Mutating an antibody Fv against an Asp23/Gls24 family protein

The target is an Asp23/Gls24 family envelope stress response protein from Actinomycetota. The site is largely helical, with neighboring strands and loops, and mixes hydrophobic, polar and charged side chains.

Target sequence: MSDQLVITEPEGTVCVPAATLARIVVRAAERADGARVRRPRRGVDVEVAGGSATVTLRLAARYGTVLPQLAEEVQGHVASALEQMCGVEVRSVDLAIEELV

Starting Fv: VH: EVQLVESGGGLVQPGGSLRLSCAASGFTLSSRLIHWVRQAPGKGLEWVAAIGSKFGNTYYADSVKGRFTISADTSKNTAYLQMNSLRAEDTAVYYCSRYGATGSSAVWGQGTLVTVSS VL: DIQMTQSPSSLSASVGDRVTITCRASQDIFDLLAWYQQKPGKAPKLLIYSASNLKSGVPSRFSGSRSGTDFTLTISSLQPEDFATYYCQQLFDWPFTFGQGTKVEIK

Binder residues are marked HC (heavy chain) or LC (light chain), and unmarked residues are the target's. Numbering runs sequentially along each chain and follows no antibody scheme. Every structure and binding change here is a computational prediction, not an observation. Each variant is made from, and compared with, the baseline, meaning the best design so far.

1. Does LC F96S leave binding intact? Prediction: Yes, and it improves it greatly. In CDR-L3, the phenylalanine rests against target Q84 and M85, whereas serine only grazes Q84. The heavy chain adjusts too: HC S53 and HC K54 gain backbone hydrogen bonds to E83, HC L33 shifts its packing from Q84 to S80, and HC H35 loses its hydrogen bond to Q84. Removing the bulky ring may let CDR-H2 settle more closely against the helix. This variant becomes the baseline.

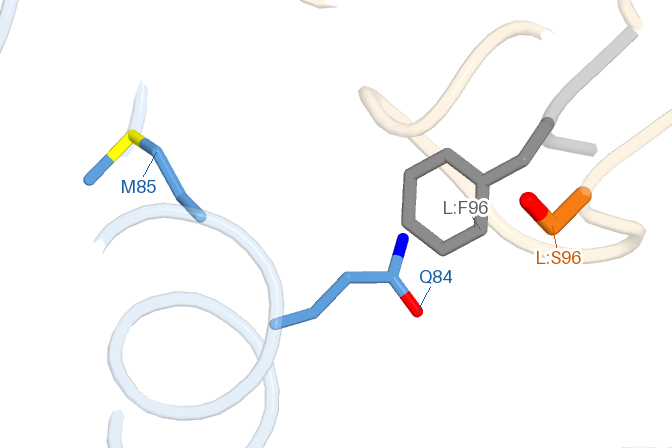
LC F96S beside target Q84 and M85, with the old side chain gray, the new one orange and target residues blue. Here and below, any dashes link polar atoms that lie close in one sampled model; the description keeps to bonds found in a majority of the models.

2. Is this binder improved by LC L32I? Prediction: It appears not; binding hardly changes. The CDR-L1 leucine packs against target M85, which isoleucine scarcely reaches. Meanwhile HC N57 gains hydrogen bonds to S80 and the G76 backbone, and HC A101 meets C86, perhaps offsetting the looser fit. The baseline keeps leucine.

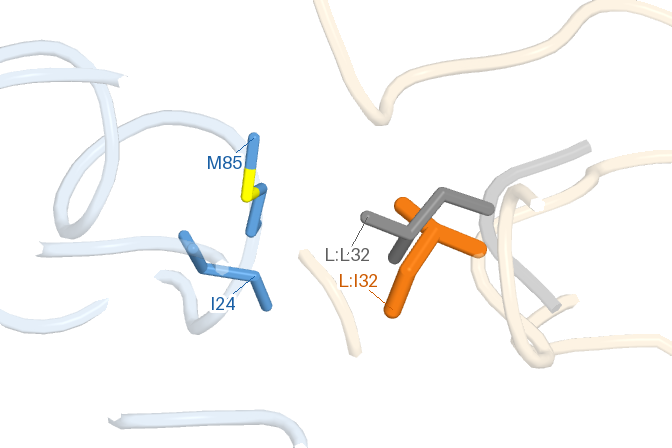
LC L32I with target I24 and M85.

3. Does HC F55T make this binder stickier to the target? Prediction: No, far less sticky. The CDR-H2 phenylalanine lies across target Q75, G76 and A79, where the small glycine and alanine leave room for a ring against the helix. The variant cannot be placed reliably, so its contacts are unknown, but threonine is probably too small to cover this patch. The mutation is dropped.

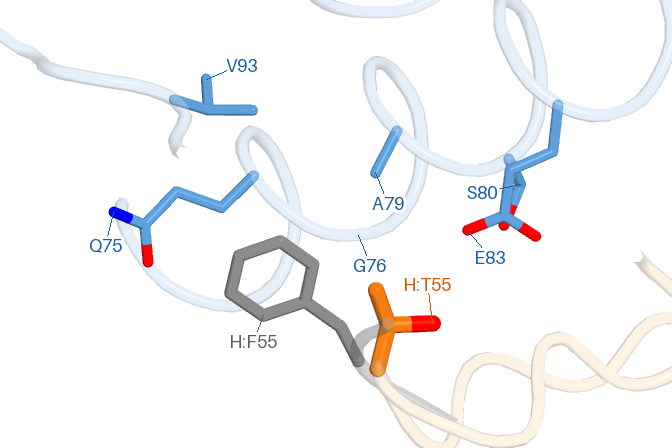
HC F55T laid onto the earlier design's pose, with target Q75, G76, A79 and nearby residues.

4. Is the effect of HC N57T on affinity enhancing, neutral or detrimental? Prediction: Enhancing. Both side chains sit against target G76 from CDR-H2, so the local contact does not explain the gain. The new packing is in CDR-H3, where HC A101 meets C86 and HC T102 meets E9, which may reflect a small shift of the whole Fv. Threonine is carried forward.

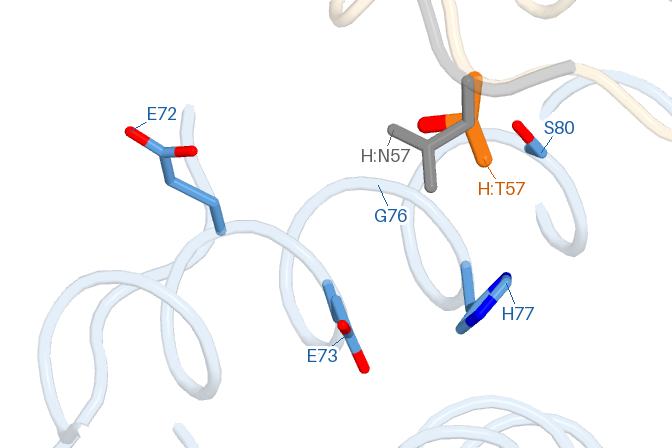
HC N57T near target G76, H77 and S80.

5. Does HC Y59I/G103A with LC F92S leave binding intact? Prediction: No, it impairs binding severely. In the baseline, HC Y59 of CDR-H2 packs against target R31, H77 and S80 and hydrogen-bonds to H77 and S80. LC F92 of CDR-L3 covers I24 and R27, while HC G103 of CDR-H3 only brushes E11. No dependable arrangement emerges for the variant. Losing the aromatic rings is a plausible cause, but the blame cannot be assigned to one mutation. The baseline stands.

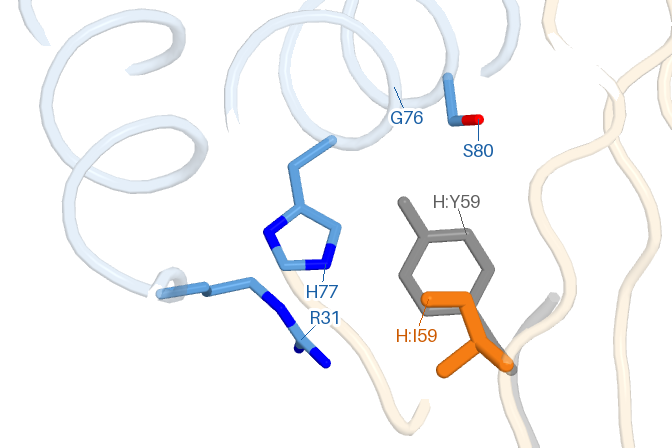
HC Y59I with target R31, G76, H77 and S80.

6. Is this binder improved by HC S105K with LC L91V/W94F? Prediction: It appears not; binding stays about the same. In CDR-H3, HC S105 grazes target E9, and lysine finds no lasting partner. In CDR-L3, LC V91 keeps the leucine's backbone hydrogen bond to Q84 and adds packing there. LC F94 still covers S80 and Q84, but exchanges the tryptophan's hydrogen bond to Q84 and its packing against R31 and A81 for a backbone hydrogen bond to R31. Gains and losses may cancel, and the variant is set aside.

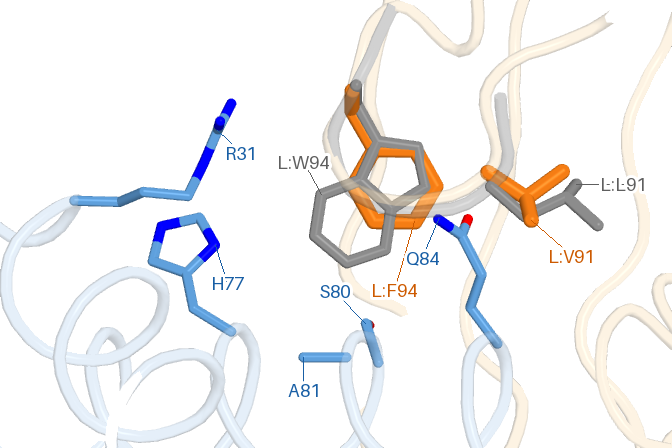
LC L91V/W94F with target R31, H77, S80, A81 and Q84.

7. Does HC S53D make this binder stickier? Prediction: No, less sticky. This CDR-H2 serine holds target E83 through side-chain and backbone hydrogen bonds, while aspartate makes no stable contact. The bonds from the HC K54 backbone to E83 and from HC Y59 to S80 also disappear. Replacing a hydroxyl donor with a carboxylate probably repels the glutamate and unsettles the loop. Serine stays.

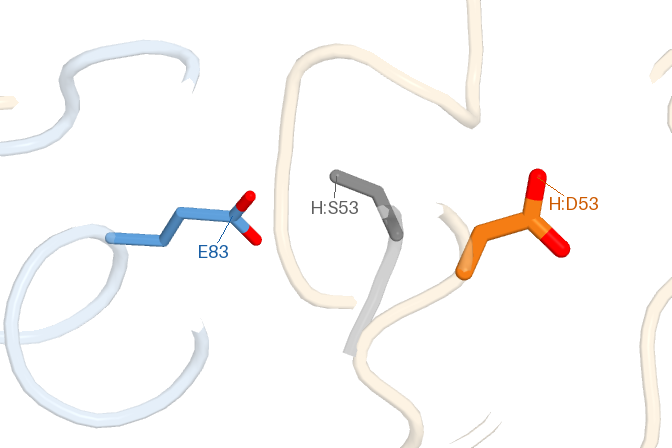
HC S53D with target E83.

8. How does LC Y49I affect affinity: is it enhancing, neutral or detrimental? Prediction: Neutral. This framework tyrosine only skims target V14, and isoleucine has no persistent contact. The ring seems to contribute little, so there is little to lose. The baseline is unchanged.

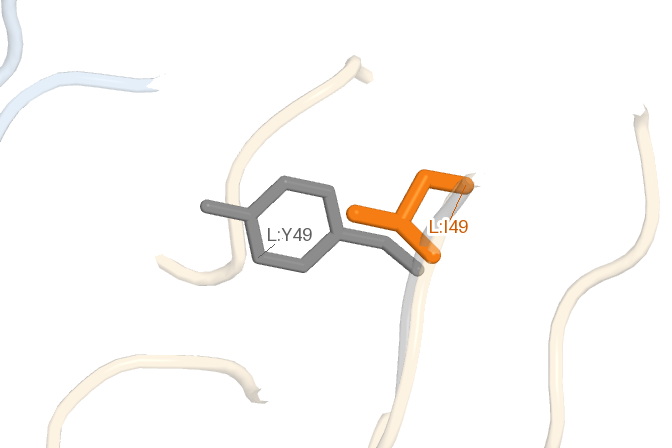
LC Y49I, with the old binder laid onto the new pose and no target residue close enough to draw.

9. Does LC Y49R leave binding intact? Prediction: Yes, essentially untouched. Arginine turns the tyrosine's glancing contact with target V14 into packing and forms a salt bridge with E11. HC A101 gains packing and a backbone hydrogen bond at E9, while HC T102 leaves E9 and bonds backbone to backbone with M85. These additions bring no clear benefit, possibly because ordering and desolvating an arginine costs as much as they return. Tyrosine stays.

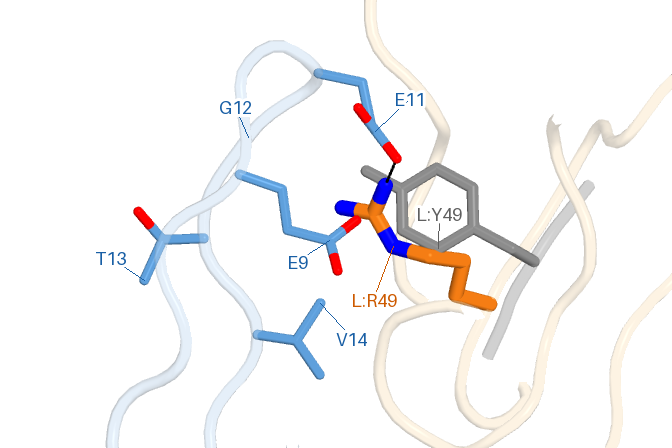
LC Y49R near target E9, E11 and V14.

10. Is this binder improved by HC S104Y? Prediction: It appears not; little changes. The CDR-H3 serine hydrogen-bonds to target E9, whereas tyrosine merely brushes Q84. HC A101 also trades packing against C86 for packing against E9. The serine's bond therefore looks dispensable or easily compensated. The mutation is not kept.

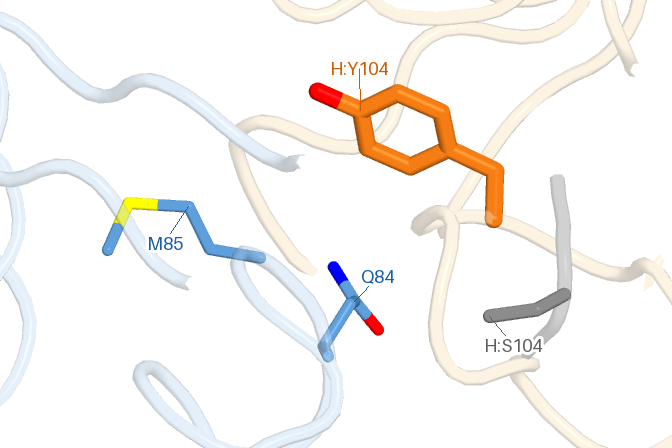
HC S104Y with target Q84 and M85, the old binder laid onto the new pose.

11. Does HC Y59E make this binder stickier? Prediction: No, much less sticky. Glutamate forms a salt bridge with target R31, but gives up the tyrosine's packing against R31, H77 and S80 and its hydrogen bonds to H77 and S80. Elsewhere, HC K54 loses its backbone bond to E83, HC A101 leaves C86, and LC W94 leaves A81. A charge pair apparently cannot replace a ring that both fills this space and positions a hydroxyl. The baseline keeps tyrosine.

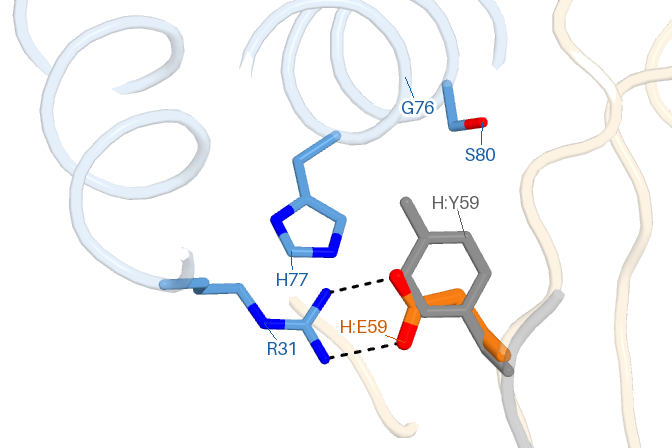
HC Y59E with target R31, G76, H77 and S80.

12. Is HC Y99F with LC F30E/W94F enhancing, neutral or detrimental to affinity? Prediction: Enhancing. In CDR-L1, LC F30 lies against target T20 and R23. Glutamate keeps the T20 packing and adds a hydrogen bond to T20 and a salt bridge with R23, a natural match for this polar, basic patch. In CDR-H3, HC F99 only grazes Q84, where the tyrosine packs. LC F94 makes the same exchange as in variant 6, retaining S80 and Q84 and bonding to R31 through the backbone. Farther off, HC R32 gains contact with G87 and HC A101 with I7 and E9, while HC T102 leaves E9 and LC L91 loses its bond to Q84. No mutation here is tested alone, so the credit belongs to the set, and all three enter the baseline.

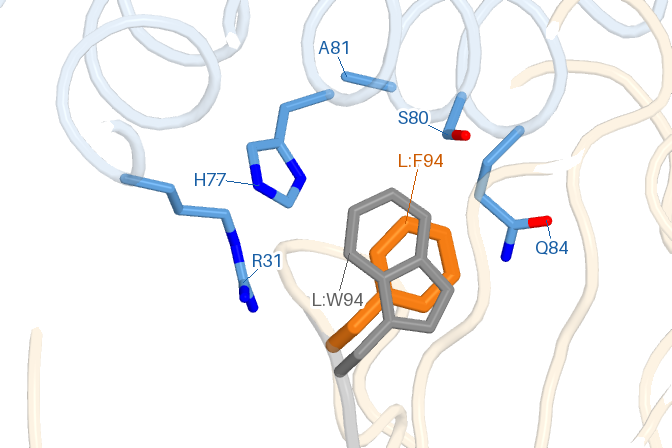
LC W94F with target R31, H77, S80, A81 and Q84.

13. Does HC F55Y leave binding intact? Prediction: Yes, virtually unchanged. Tyrosine covers target Q75, G76 and A79 just as phenylalanine does, and its hydroxyl picks up no hydrogen bond. Together with variant 3, this suggests that the flat ring is what matters. Phenylalanine stays.

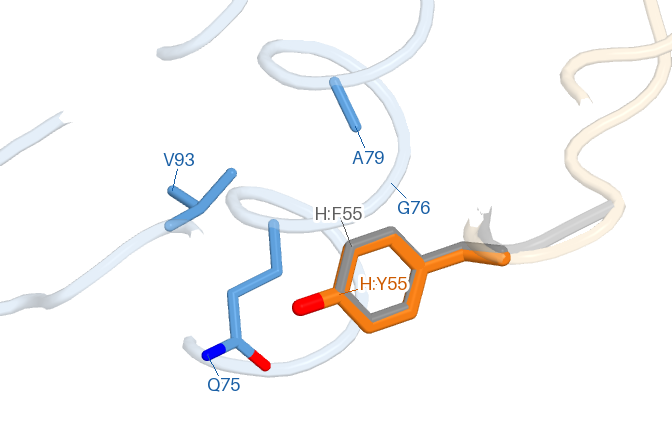
HC F55Y with target Q75, G76, A79 and V93.

14. Is this binder improved by LC K55E? Prediction: It appears not; binding worsens. The CDR-L2 lysine forms a salt bridge with E11 in a target loop, and glutamate has no steady partner. HC A101 loses its hold on I7 and E9, and HC K54 leaves V90, although HC L33 gains Q84. Like charges probably push the binder away from this acidic stretch. Lysine is retained.

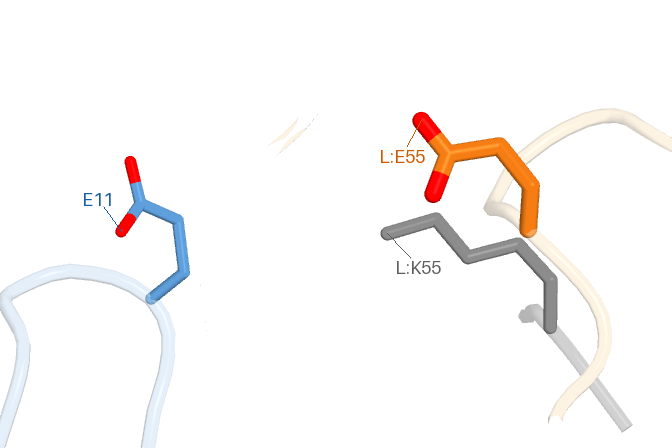
LC K55E with target E11.

15. Does HC A101S make this binder stickier? Prediction: No, less sticky. The CDR-H3 alanine nestles among target I7, V14 and C86 and makes a backbone hydrogen bond to E9. Serine replaces all of this with a hydrogen bond to the M85 backbone. Packing is also lost between HC R32 and G87, HC K54 and V90, and HC T102 and V14. A hydroxyl seems poorly suited to this nonpolar niche, and alanine stays.

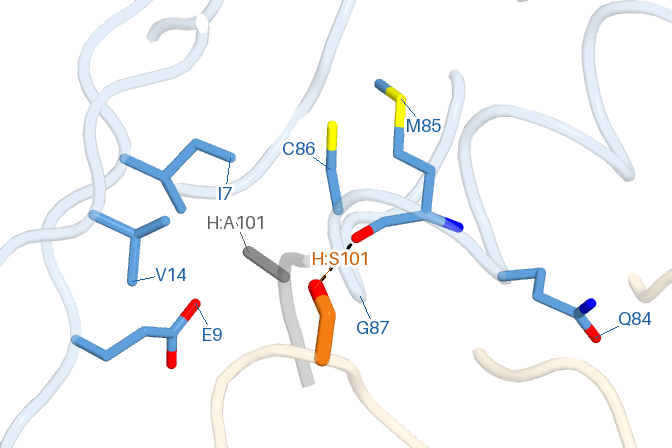
HC A101S among target I7, E9, V14, M85 and C86.

16. Which describes the effect of LC E30D on affinity: enhancing, neutral or detrimental? Prediction: Neutral. The shorter acid preserves the packing and hydrogen bond at target T20 and the salt bridge with R23. HC T102 stops packing against M85, and LC D28 against R23, at no evident cost. Either carboxylate appears to reach its partners, and the baseline keeps glutamate.

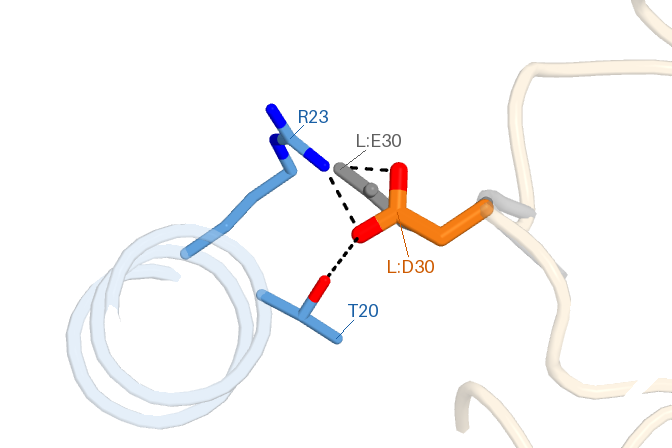
LC E30D with target T20 and R23.

17. Does HC T57H/Y59S/A101F leave binding intact? Prediction: No, it impairs binding greatly. In the baseline, HC T57 packs against target G76 and hydrogen-bonds to its backbone, HC Y59 spans R31, H77 and S80, and HC A101 fits among I7, V14 and C86. The variant's position on the target is too uncertain to give contacts. Serine removes a useful ring, and histidine and phenylalanine may crowd their sites, but these effects cannot be separated. None is kept.

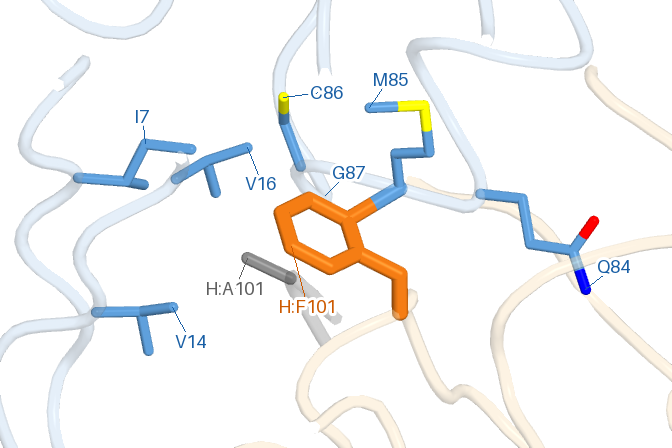
HC A101F among target I7, V14, V16, M85 and C86.

18. Is the current baseline improved by HC F55T? Prediction: It appears not; binding worsens sharply, as in variant 3. This time the complex can be modelled, and threonine only skims target G76, A79 and S80, in place of the ring's packing across Q75, G76 and A79. HC S53 and HC K54 lose their hydrogen bonds to E83. A new salt bridge from HC K54 to E89 and a backbone hydrogen bond from LC D28 to R23 do not compensate. The ring may thus also brace its loop against the helix, and it stays.

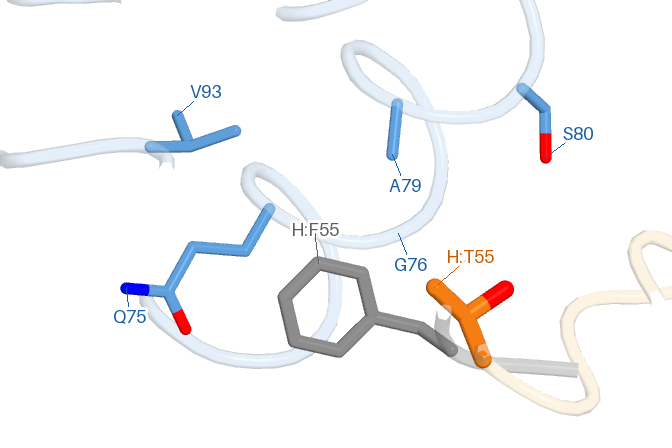
HC F55T with target Q75, G76, A79, S80 and V93.

The best design overall is variant 12, which carries HC N57T/Y99F and LC F30E/W94F/F96S. It is predicted to bind far better than the starting Fv, and its interface is modelled with confidence.

Final Fv: VH: EVQLVESGGGLVQPGGSLRLSCAASGFTLSSRLIHWVRQAPGKGLEWVAAIGSKFGTTYYADSVKGRFTISADTSKNTAYLQMNSLRAEDTAVYYCSRFGATGSSAVWGQGTLVTVSS VL: DIQMTQSPSSLSASVGDRVTITCRASQDIEDLLAWYQQKPGKAPKLLIYSASNLKSGVPSRFSGSRSGTDFTLTISSLQPEDFATYYCQQLFDFPSTFGQGTKVEIK

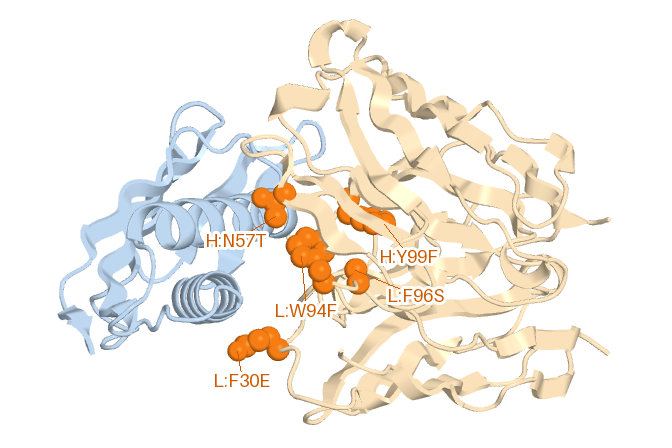
The final complex, with the target pale blue, the binder pale orange and side chains that differ from the start as orange spheres.

The predictions favor a binder anchored by CDR-H2 on the target helix that bears G76, S80 and E83. That means an aromatic ring at HC 55, either phenylalanine or tyrosine, a tyrosine at HC 59 against H77 and S80, and a small hydrogen-bond donor at HC 53 facing E83. Threonine is preferred to asparagine at HC 57. Toward the target's strands and loops, the favored residues are a small nonpolar one at HC 101 and a positive one at LC 55, opposite E11.

Near target Q84, the predictions strongly prefer serine to phenylalanine at LC 96. An acid at LC 30, facing T20 and R23, is favored in combination with phenylalanines at HC 99 and LC 94. LC 32, LC 49 and HC 104 tolerate the mutations tried without gaining from them. The changes to avoid, by these predictions, are removing the CDR-H2 rings, placing acids opposite E83 or E11, and putting a polar side chain into the niche formed by I7, V14 and C86.